# Side-chain swaps in a minibinder against the chi subunit of DNA polymerase III

Target, the chi subunit: MKNATFYLLEKLPSEKRLPEQSSFSDDLQPHEWMACQLAADQWRAGKRVLIACESQQQAEKLDEALWQREPSQFVPHNLAGEGPRYGAPVELCWPQKRSNAPRDVLVTLLPHFADFATAFHEVIDFVPIDENLKQLARERYKSYRSVGFNLTMATPPIY

Starting binder, 75 residues: MKKEYKIAKKYLELIIKEVKNSPNGNKEILKRAKLVYKVLQIRYAKVKSKKRKKIIKLFLKIFKKLLKMLDKIIQ

Here is the predicted structure of the unmutated complex.
């Protein structure tokens, strides 16, 4: 059974929608911030995580952001191609660089449905606030449904 | 680079404070720090970008110090 969960970014508290001021990366978008938090949660729950970024630049930004989480949140992570044989528990990829090593959870920041998502039993996606980006999210939702994912809408956790 | 160092130093100080105030979590924090350190060592060997290699080396130094402090506090 495959599950895709869409987190509603409009439900984030206003203070969480802005880039974290004390973070190593100063300019995280709300979905980028949420992706880091959810990846850390999934890893702590014993899961191996892939974060699919739109670009190498985004992946490098999130790589740095993951070092600067809460002090007790030492998330072991790497960029695709830079880690242990099967990658760290959390791995960041982009369209030009992705390992096919099995993982439990996909956290996708991609604007369009990625065919490789079908290799994951759990997919985390986002519903952005911007209306044009919401329409892209609706198209991804349809794509997950068409390939057999069970779909859930979720409110972001409080941290 | 100086910004990254300052942020990492602040997090090290906060971790020390958390460890002193929450002894039940110390073994888990040490386990996480060891895993991160091991991953950083492998990344340092593989990274090709000079800029990113310097950043990884900075975090290696910080985590090495953190591991020494955690061993001392837990022991």
């Amino acid at each position: 059974m495959k599950n895709a969960t869409f987190y509603l970014l409009e439900k984030l508290p206003s203070e969480k929608r802005l880039p974290e001021q004390s973070s190593f990366s100063d300019d995280l978008q709300p979905h980028e911030w949420m992706a880091c938090q959810l990846a850390a949660d999934q890893w702590r729950a014993g899961k191996r995580v892939l974060i699919a970024c739109e670009s190498q630049q985004q992946a490098e930004k999130l790589d740095e952001a993951l070092w600067q989480r809460e002090p007790s949140q030492f998330v072991p992570h790497n960029l695709a191609g830079e880690g242990p044989r099967y990658g760290a528990p959390v791995e960041l990829c982009w369209p030009q660089k992705r390992s096919n090593a099995p993982r439990d959870v996909l956290v996708t920041l991609l604007p369009h449905f990625a065919d490789f998502a079908t290799a994951f039993h759990e997919v985390i996606d986002f519903v952005p606030i911007d209306e044009n980006l919401k329409q892209l999210a609706r198209e991804r939702y349809k794509s997950y449904r068409s390939v057999g994912f069970n779909l859930t809408m979720a409110t972001p956790p409080i941290y | 680079m100086k910004k990254e160092y300052k942020i990492a130093k602040k997090y090290l100080e906060l971790i020390i404070k958390e460890v002193k105030n929450s002894p039940n979590g110390n073994k888990e924090i040490l386990k996480r720090a060891k895993l991160v350190y091991k991953v950083l060592q492998i990344r340092y060997a593989k990274v090709k970008s000079k800029k990113r290699k310097k950043i990884i080396k900075l975090f290696l130094k910080i985590f090495k110090k953190l591991l020494k402090m955690l061993d001392k506090i837990i022991q």

The site on the target has an aromatic and proline-rich patch (Trp67, Pro71, Phe74, Pro76) and an acidic patch (Glu60, Asp63, Glu64, Glu82), with Trp43 and Arg44 near Phe74. Three binder helices face it. All structures and effects on binding here are computed, not measured.

Each variant is built on the current lead, initially the starting binder. Swapped residues are always the binder's, and the partners they touch are the target's.

## Ile7Glu/Leu66Ile

Ile7 in helix 1 rests on target Phe24 and Gln68, and Leu66 in helix 3 on Phe74. The variant scores level with the lead and is not kept. Glu7 touches Ser23 and Phe24, Ile66 still meets Phe74, and binder Leu14 leaves Pro71. Position 7 apparently need not be hydrophobic.

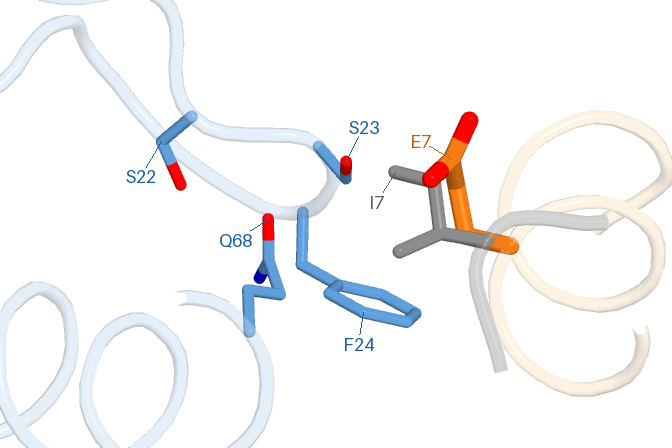
Ile7Glu near Ser23, Phe24 and Gln68, with the old side chain gray, the new one orange and target residues blue. In every panel, a dashed line is a polar contact in that particular model; the text follows the consensus of the predictions, so the two can differ.

## Arg32Ile/Arg43Gln

Both arginines sit in helix 2. Arg32 lies against target Trp43, Arg44 and Phe74, while Arg43 forms salt bridges with Asp63 and Glu82, hydrogen-bonds to the His77 backbone and touches Asn78. The pair is computed to be strongly unfavorable, with no reliable placement of the binder. Losing either long, charged side chain could be responsible.

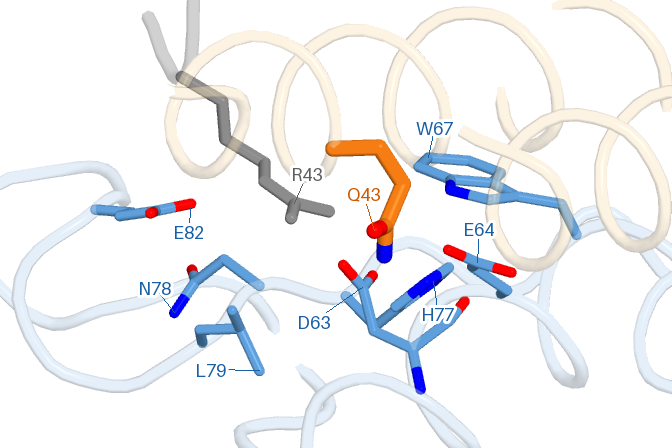
Arg43Gln overlaid on the lead's pose, near target Asp63, His77 and Glu82.

## Ile29Met/Arg52Asn

Ile29 in helix 2 contacts target Phe74. Arg52 in helix 3 leans on Glu60 and pairs with Asp63 and Glu82. Predicted binding weakens sharply, and no trustworthy complex emerges. Short, neutral asparagine cannot replace those salt bridges, though Met29 may also contribute.

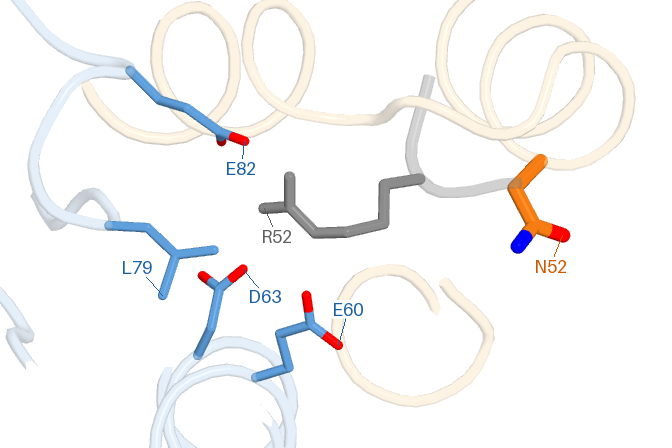
Arg52Asn overlaid on the lead's pose, near target Glu60, Asp63 and Glu82.

## Val39Thr/Arg52Leu

Val39 in helix 2 sits on target Pro84 and Ala88, and Arg52 again starts in the acidic patch. This variant scores far below the lead, its docking uncertain. Two different neutral replacements suggest that position 52 needs its charge, but threonine's hydroxyl on a nonpolar spot could hurt too.

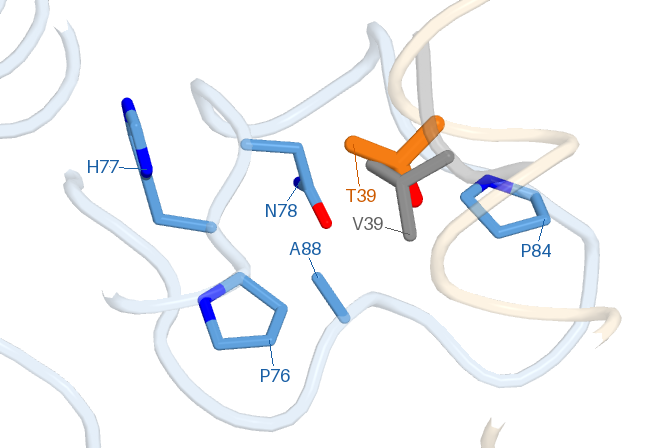
Val39Thr near target Pro76, Pro84 and Ala88.

## Ala8Gly/Glu18Tyr

In helix 1, Ala8 has no stable partner and Glu18 touches target Ser72. Predicted binding is essentially unchanged, so the lead stands. Gly8 remains out of contact, and Tyr18 lies on Pro71 instead of Ser72. Rings often stack well on proline, but here no net benefit appears.

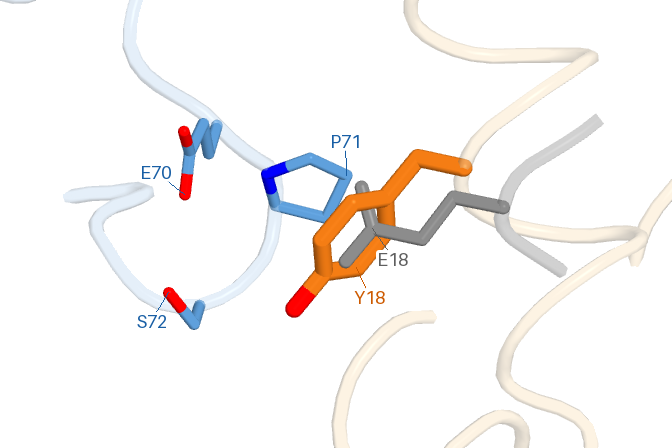
Glu18Tyr near target Pro71 and Ser72, with the old binder overlaid on the new pose.

## Ile7Phe/Arg43Asp

Ile7 touches target Phe24 and Gln68, and Arg43 bridges Asp63 and Glu82. The swaps are predicted to weaken binding greatly, leaving no convincing bound arrangement. Aspartate would put a negative charge between two carboxylates, so repulsion is a likely cause, although the bulkier Phe7 is not tested alone.

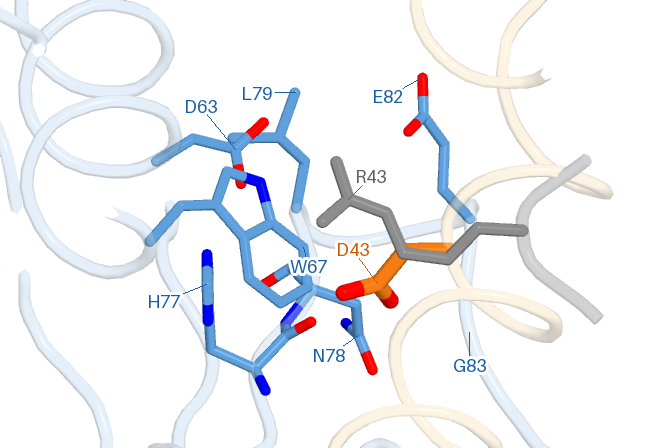
Arg43Asp overlaid on the lead's pose, near target Asp63, His77 and Glu82.

## Arg43Gln/Phe63Thr

Arg43's partners include target Asp63, His77 and Glu82, while Phe63 in helix 3 meets Phe74. The variant scores below the lead. Gln43 touches Asn78 and Glu82, with a backbone-to-backbone hydrogen bond to the latter, but the salt bridges are gone. Thr63 and binder Leu66 both lose Phe74, and helix 1 sheds contacts with Phe24 and Pro71. Both patches seem less well engaged.

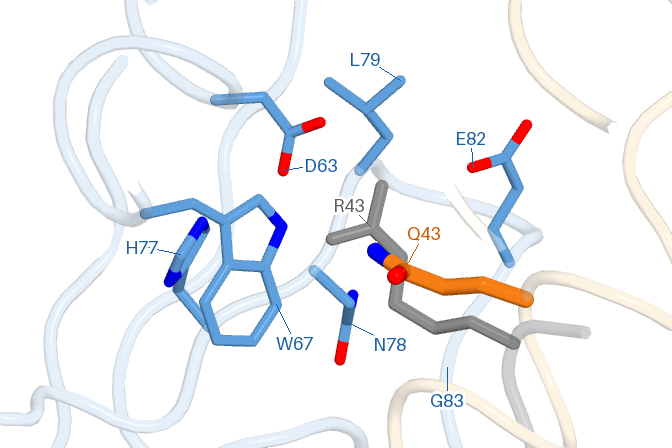
Arg43Gln near target Asp63, Asn78 and Glu82.

## Ile15Lys/Phe59Ile

Ile15 in helix 1 covers target Pro71 and Phe74, and Phe59 in helix 3 rests on Trp67. The computed effect is neutral, and neither swap is kept. Lys15 retains Phe74 and Ile59 retains Trp67, while positions 11 and 15 lose Pro71. Trp67 seems not to require an aromatic partner.

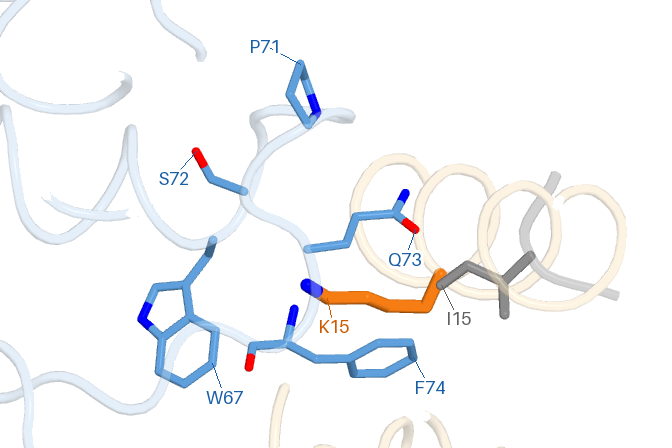
Ile15Lys near target Pro71, Ser72 and Phe74.

## Lys46Ala/Phe63Leu

Lys46 in helix 2 lies along target Glu82 and hydrogen-bonds to the Gly83 backbone, and Phe63 touches Phe74. Together the swaps are computed to be highly unfavorable, and the binder's position is unresolved. Alanine removes both reach and charge beside an acidic loop, a plausible cost that cannot be separated from that of Leu63.

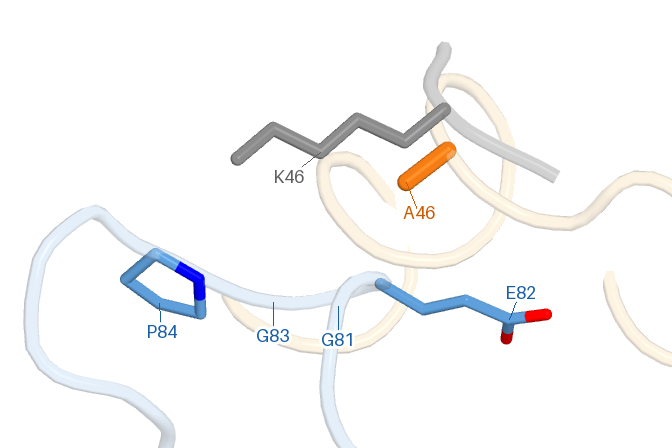
Lys46Ala overlaid on the lead's pose, near target Glu82 and Gly83.

## Arg32Glu/Leu35Ile

Arg32 spans target Trp43, Arg44 and Phe74, and nearby Leu35 sits on Pro76. The result falls far below the lead, without a dependable model of the complex. Glutamate might be expected to suit Arg44, but arginine's length may matter more than charge matching. Isoleucine's branching close to the backbone could also disturb helix 2.

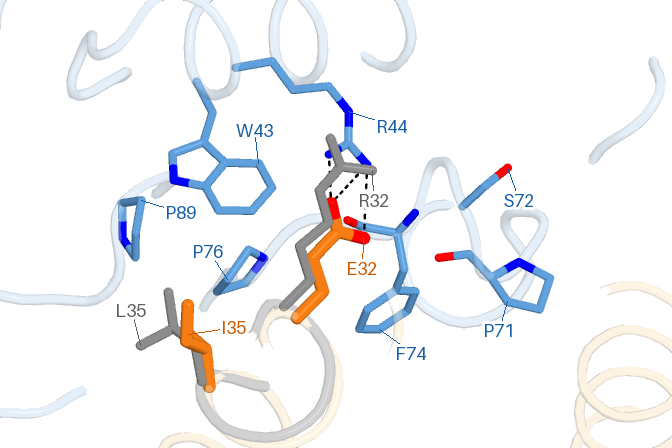
Arg32Glu/Leu35Ile near target Trp43, Arg44, Phe74 and Pro76.

## Ile42Val/Phe59Arg

Ile42 in helix 2 contacts target Gly83 and Pro84, and Phe59 contacts Trp67. This pair is predicted to strengthen binding and becomes the current lead.

Val42 keeps the same partners. Arg59 stays on Trp67 and adds a salt bridge to Glu64. Binder Tyr11 gains Phe74, Arg43 packs against Glu82 and Phe63 gains Trp67, while Glu4 leaves Phe24. Arginine plausibly suits this border between patches, since it can lie on a ring while pairing with an acid, though Val42 may share the credit.

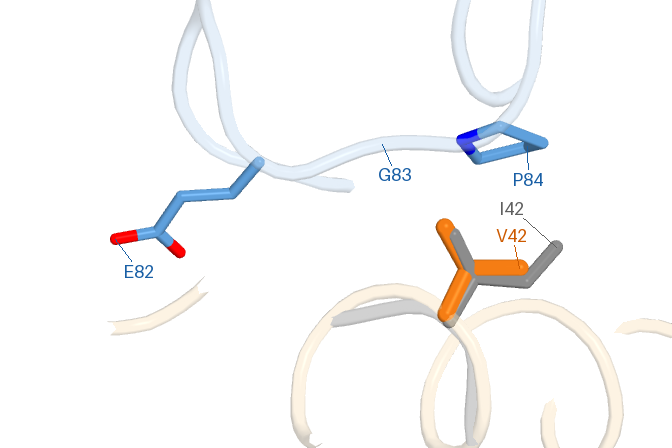
Ile42Val near target Glu82, Gly83 and Pro84.

## Lys3Glu/Phe63Ile

Lys3 in helix 1 only grazes target Phe24, and Phe63 now touches Trp67 and Phe74. The variant scores above the lead and replaces it. Glu3 settles against Phe24, and Ile63 keeps both aromatic partners. Binder Arg32 picks up contact with Arg44, while Leu40 leaves Trp67. A compact hydrophobic residue can evidently serve at 63, but either swap could explain the gain.

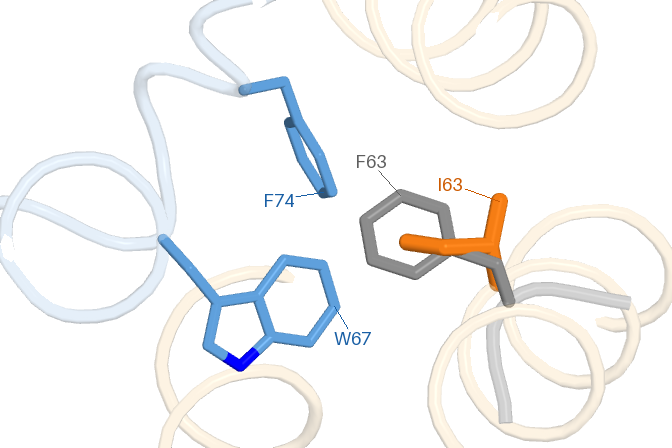
Phe63Ile near target Trp67 and Phe74.

## Lys65Tyr/Asp71Lys

Neither Lys65 nor Asp71, both in helix 3, has a lasting target contact. The swaps are computed to be favorable and are carried forward.

The new residues make no steady contact either, so the cause seems indirect. Binder Arg59 adds a salt bridge to Asp63, Ile62 reaches Trp67 and Leu70 reaches Phe74. Binder Glu4 no longer sits close to the like-charged Glu64, while Glu3 leaves Phe24 and Ile7 leaves Trp67. Helix 3 may be seated better.

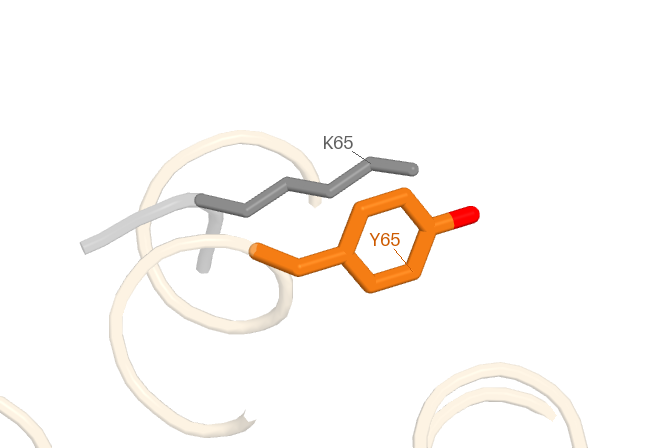
Lys65Tyr, with no target residue close enough to draw.

## Arg32Tyr/Arg43Phe

Arg32 touches target Trp43, Phe74 and the like-charged Arg44, and Arg43 bridges Asp63 and Glu82. Predicted binding drops steeply, and no credible docking is found. Rigid rings may fit poorly where flexible chains lay, and phenylalanine offers the acids no polar partner.

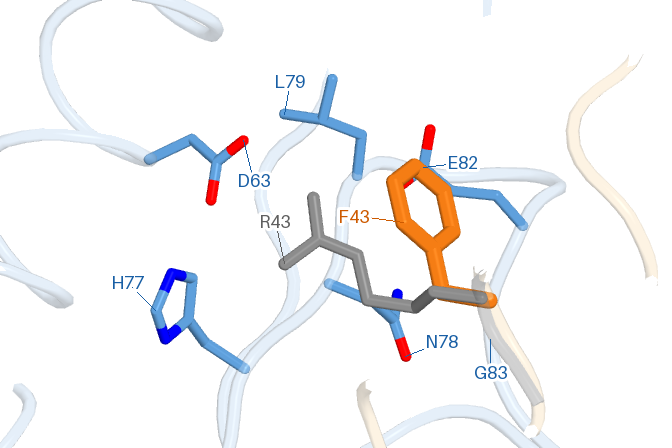
Arg43Phe overlaid on the lead's pose, near target Asp63, His77 and Glu82.

## Lys6Arg/Arg43Met

Lys6 in helix 1 has no regular partner, while Arg43 holds its salt bridges and its hydrogen bond to target His77. The variant scores about even with the lead, which stays.

Arg6 remains uninvolved, and Met43 keeps only the packing on Asn78 and Glu82. Binder Lys51 gains a salt bridge to Glu60, while Glu18, Val42 and Lys46 lose packing on Ser72, Gly83 and Glu82, respectively. The charge at 43 thus appears dispensable in this lead, perhaps because Arg52 and Arg59 also serve the acidic patch.

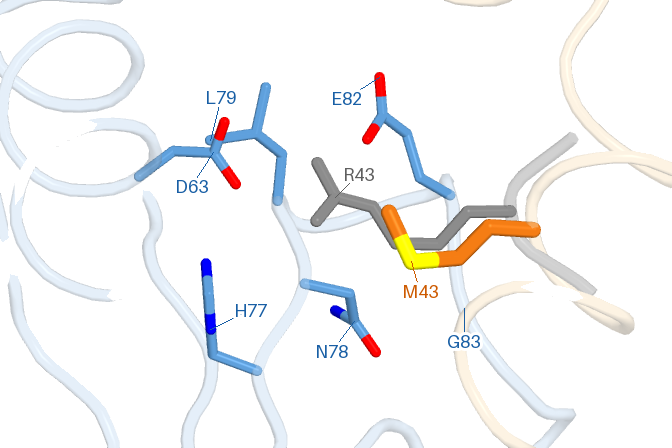
Arg43Met near target Asp63, Asn78 and Glu82.

## Lys10Arg/Leu14Arg

In helix 1, Lys10 makes no consistent contact and Leu14 rests on target Pro71. Predicted binding holds steady, and the swaps are dropped. Arg10 finds no partner, while Arg14 keeps Pro71 and adds a salt bridge to Glu70. That pair may be too exposed to water to help much.

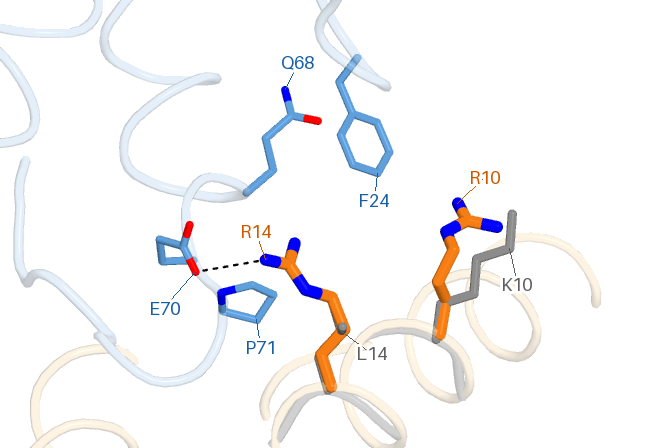
Lys10Arg/Leu14Arg near target Phe24, Gln68, Glu70 and Pro71.

## Arg43Met/Ser49Asp

Arg43 pairs with target Asp63 and Glu82, while Ser49, in the loop after helix 2, has no steady partner. The computed effect is negligible, so the lead is retained. Asp49 stays out of contact, Met43 again lies on Asn78 and Glu82, and binder Val42 and Lys46 lose the same packing as before. With no added Lys51 salt bridge this time, methionine itself looks an adequate substitute.

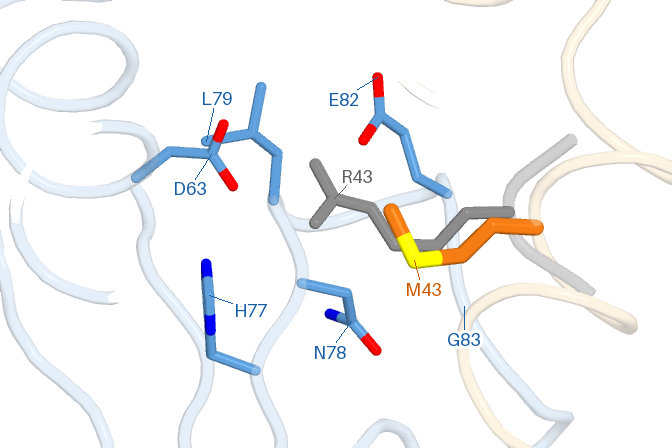
Arg43Met near target His77, Asn78 and Glu82.

## Arg32Gln/Arg59Lys

Arg32 contacts target Trp43, Arg44 and Phe74, and Arg59 lies on Trp67 while bridging Asp63 and Glu64. The combination is predicted to weaken binding. Gln32 loses Arg44, and Lys59 keeps Trp67 and Glu64 but loses Asp63. Binder Arg43 also gives up its His77 hydrogen bond, and Leu70 leaves Phe74. Lysine's small amino group may span neighboring acids less well than arginine's broad tip, though Gln32 could contribute.

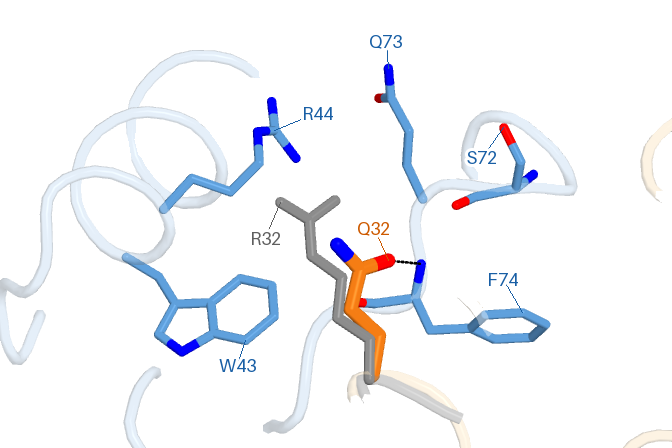
Arg32Gln near target Trp43, Arg44 and Phe74.

## Leu35Ile/Arg43Lys

Leu35 sits on target Pro76, and Arg43 links Asp63, His77, Asn78 and Glu82. This variant scores far below the lead.

Ile35 keeps Pro76. Lys43 pairs with Asp63 but only brushes Glu82, losing His77 and Asn78. Binder Arg52 and Arg59 both lose Asp63, Glu4 approaches Glu64, and Ile63 replaces Ile62 on Trp67. Lysine may disrupt the salt-bridge network in a way methionine does not. However, Ile35 appears in both this and an earlier large drop, so it is also suspect.

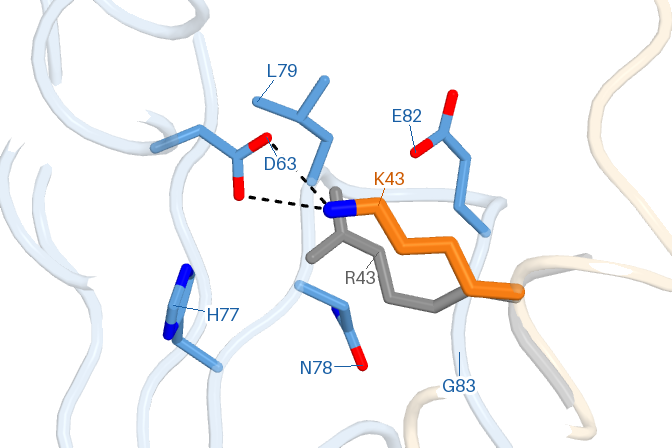
Arg43Lys near target Asp63, His77 and Glu82.

## The resulting design and what the target favors

The best design carries Lys3Glu/Ile42Val/Phe59Arg/Phe63Ile/Lys65Tyr/Asp71Lys. It scores far above the start, with a confidently predicted interface.

Final sequence: MKEEYKIAKKYLELIIKEVKNSPNGNKEILKRAKLVYKVLQVRYAKVKSKKRKKIIKLRLKIIKYLLKMLKKIIQ

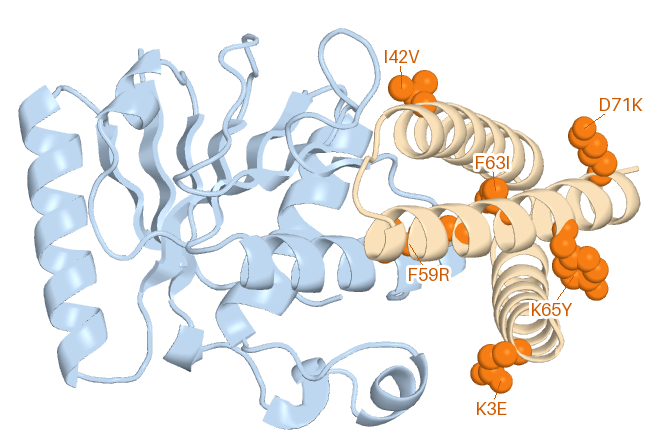
The final complex, with the target pale blue, the binder pale orange and side chains that differ from the start as orange spheres.

The predictions favor nonpolar cover for the target's rings. Binder Ile15, Ile29, Ala33, Val36, Ile63, Leu66 and Leu70 surround Phe74, while Tyr11 and Ile62 meet Trp67. Leu35 covers Pro76, and valines at 39 and 42 fit against Pro84.

At the acidic patch, they favor long, basic side chains: Arg52 for Asp63 and Glu82, Lys46 along the Glu82 loop, and Arg59 where Trp67 meets Asp63 and Glu64. Position 43 takes arginine or, in the final background, methionine. Arg32 is worth keeping despite the nearby target Arg44, since every variant replacing it scores lower. Helix 1 is more tolerant, and even residues outside the interface may influence how helix 3 sits.

Because all swaps come in pairs, the cautions are inferences. The predictions argue against neutral residues at 52, alanine at 46, threonine at 39 or 63, isoleucine at 35, and aspartate, glutamine or phenylalanine at 43. They also warn against assuming that lysine can stand in for arginine at 43 or 59.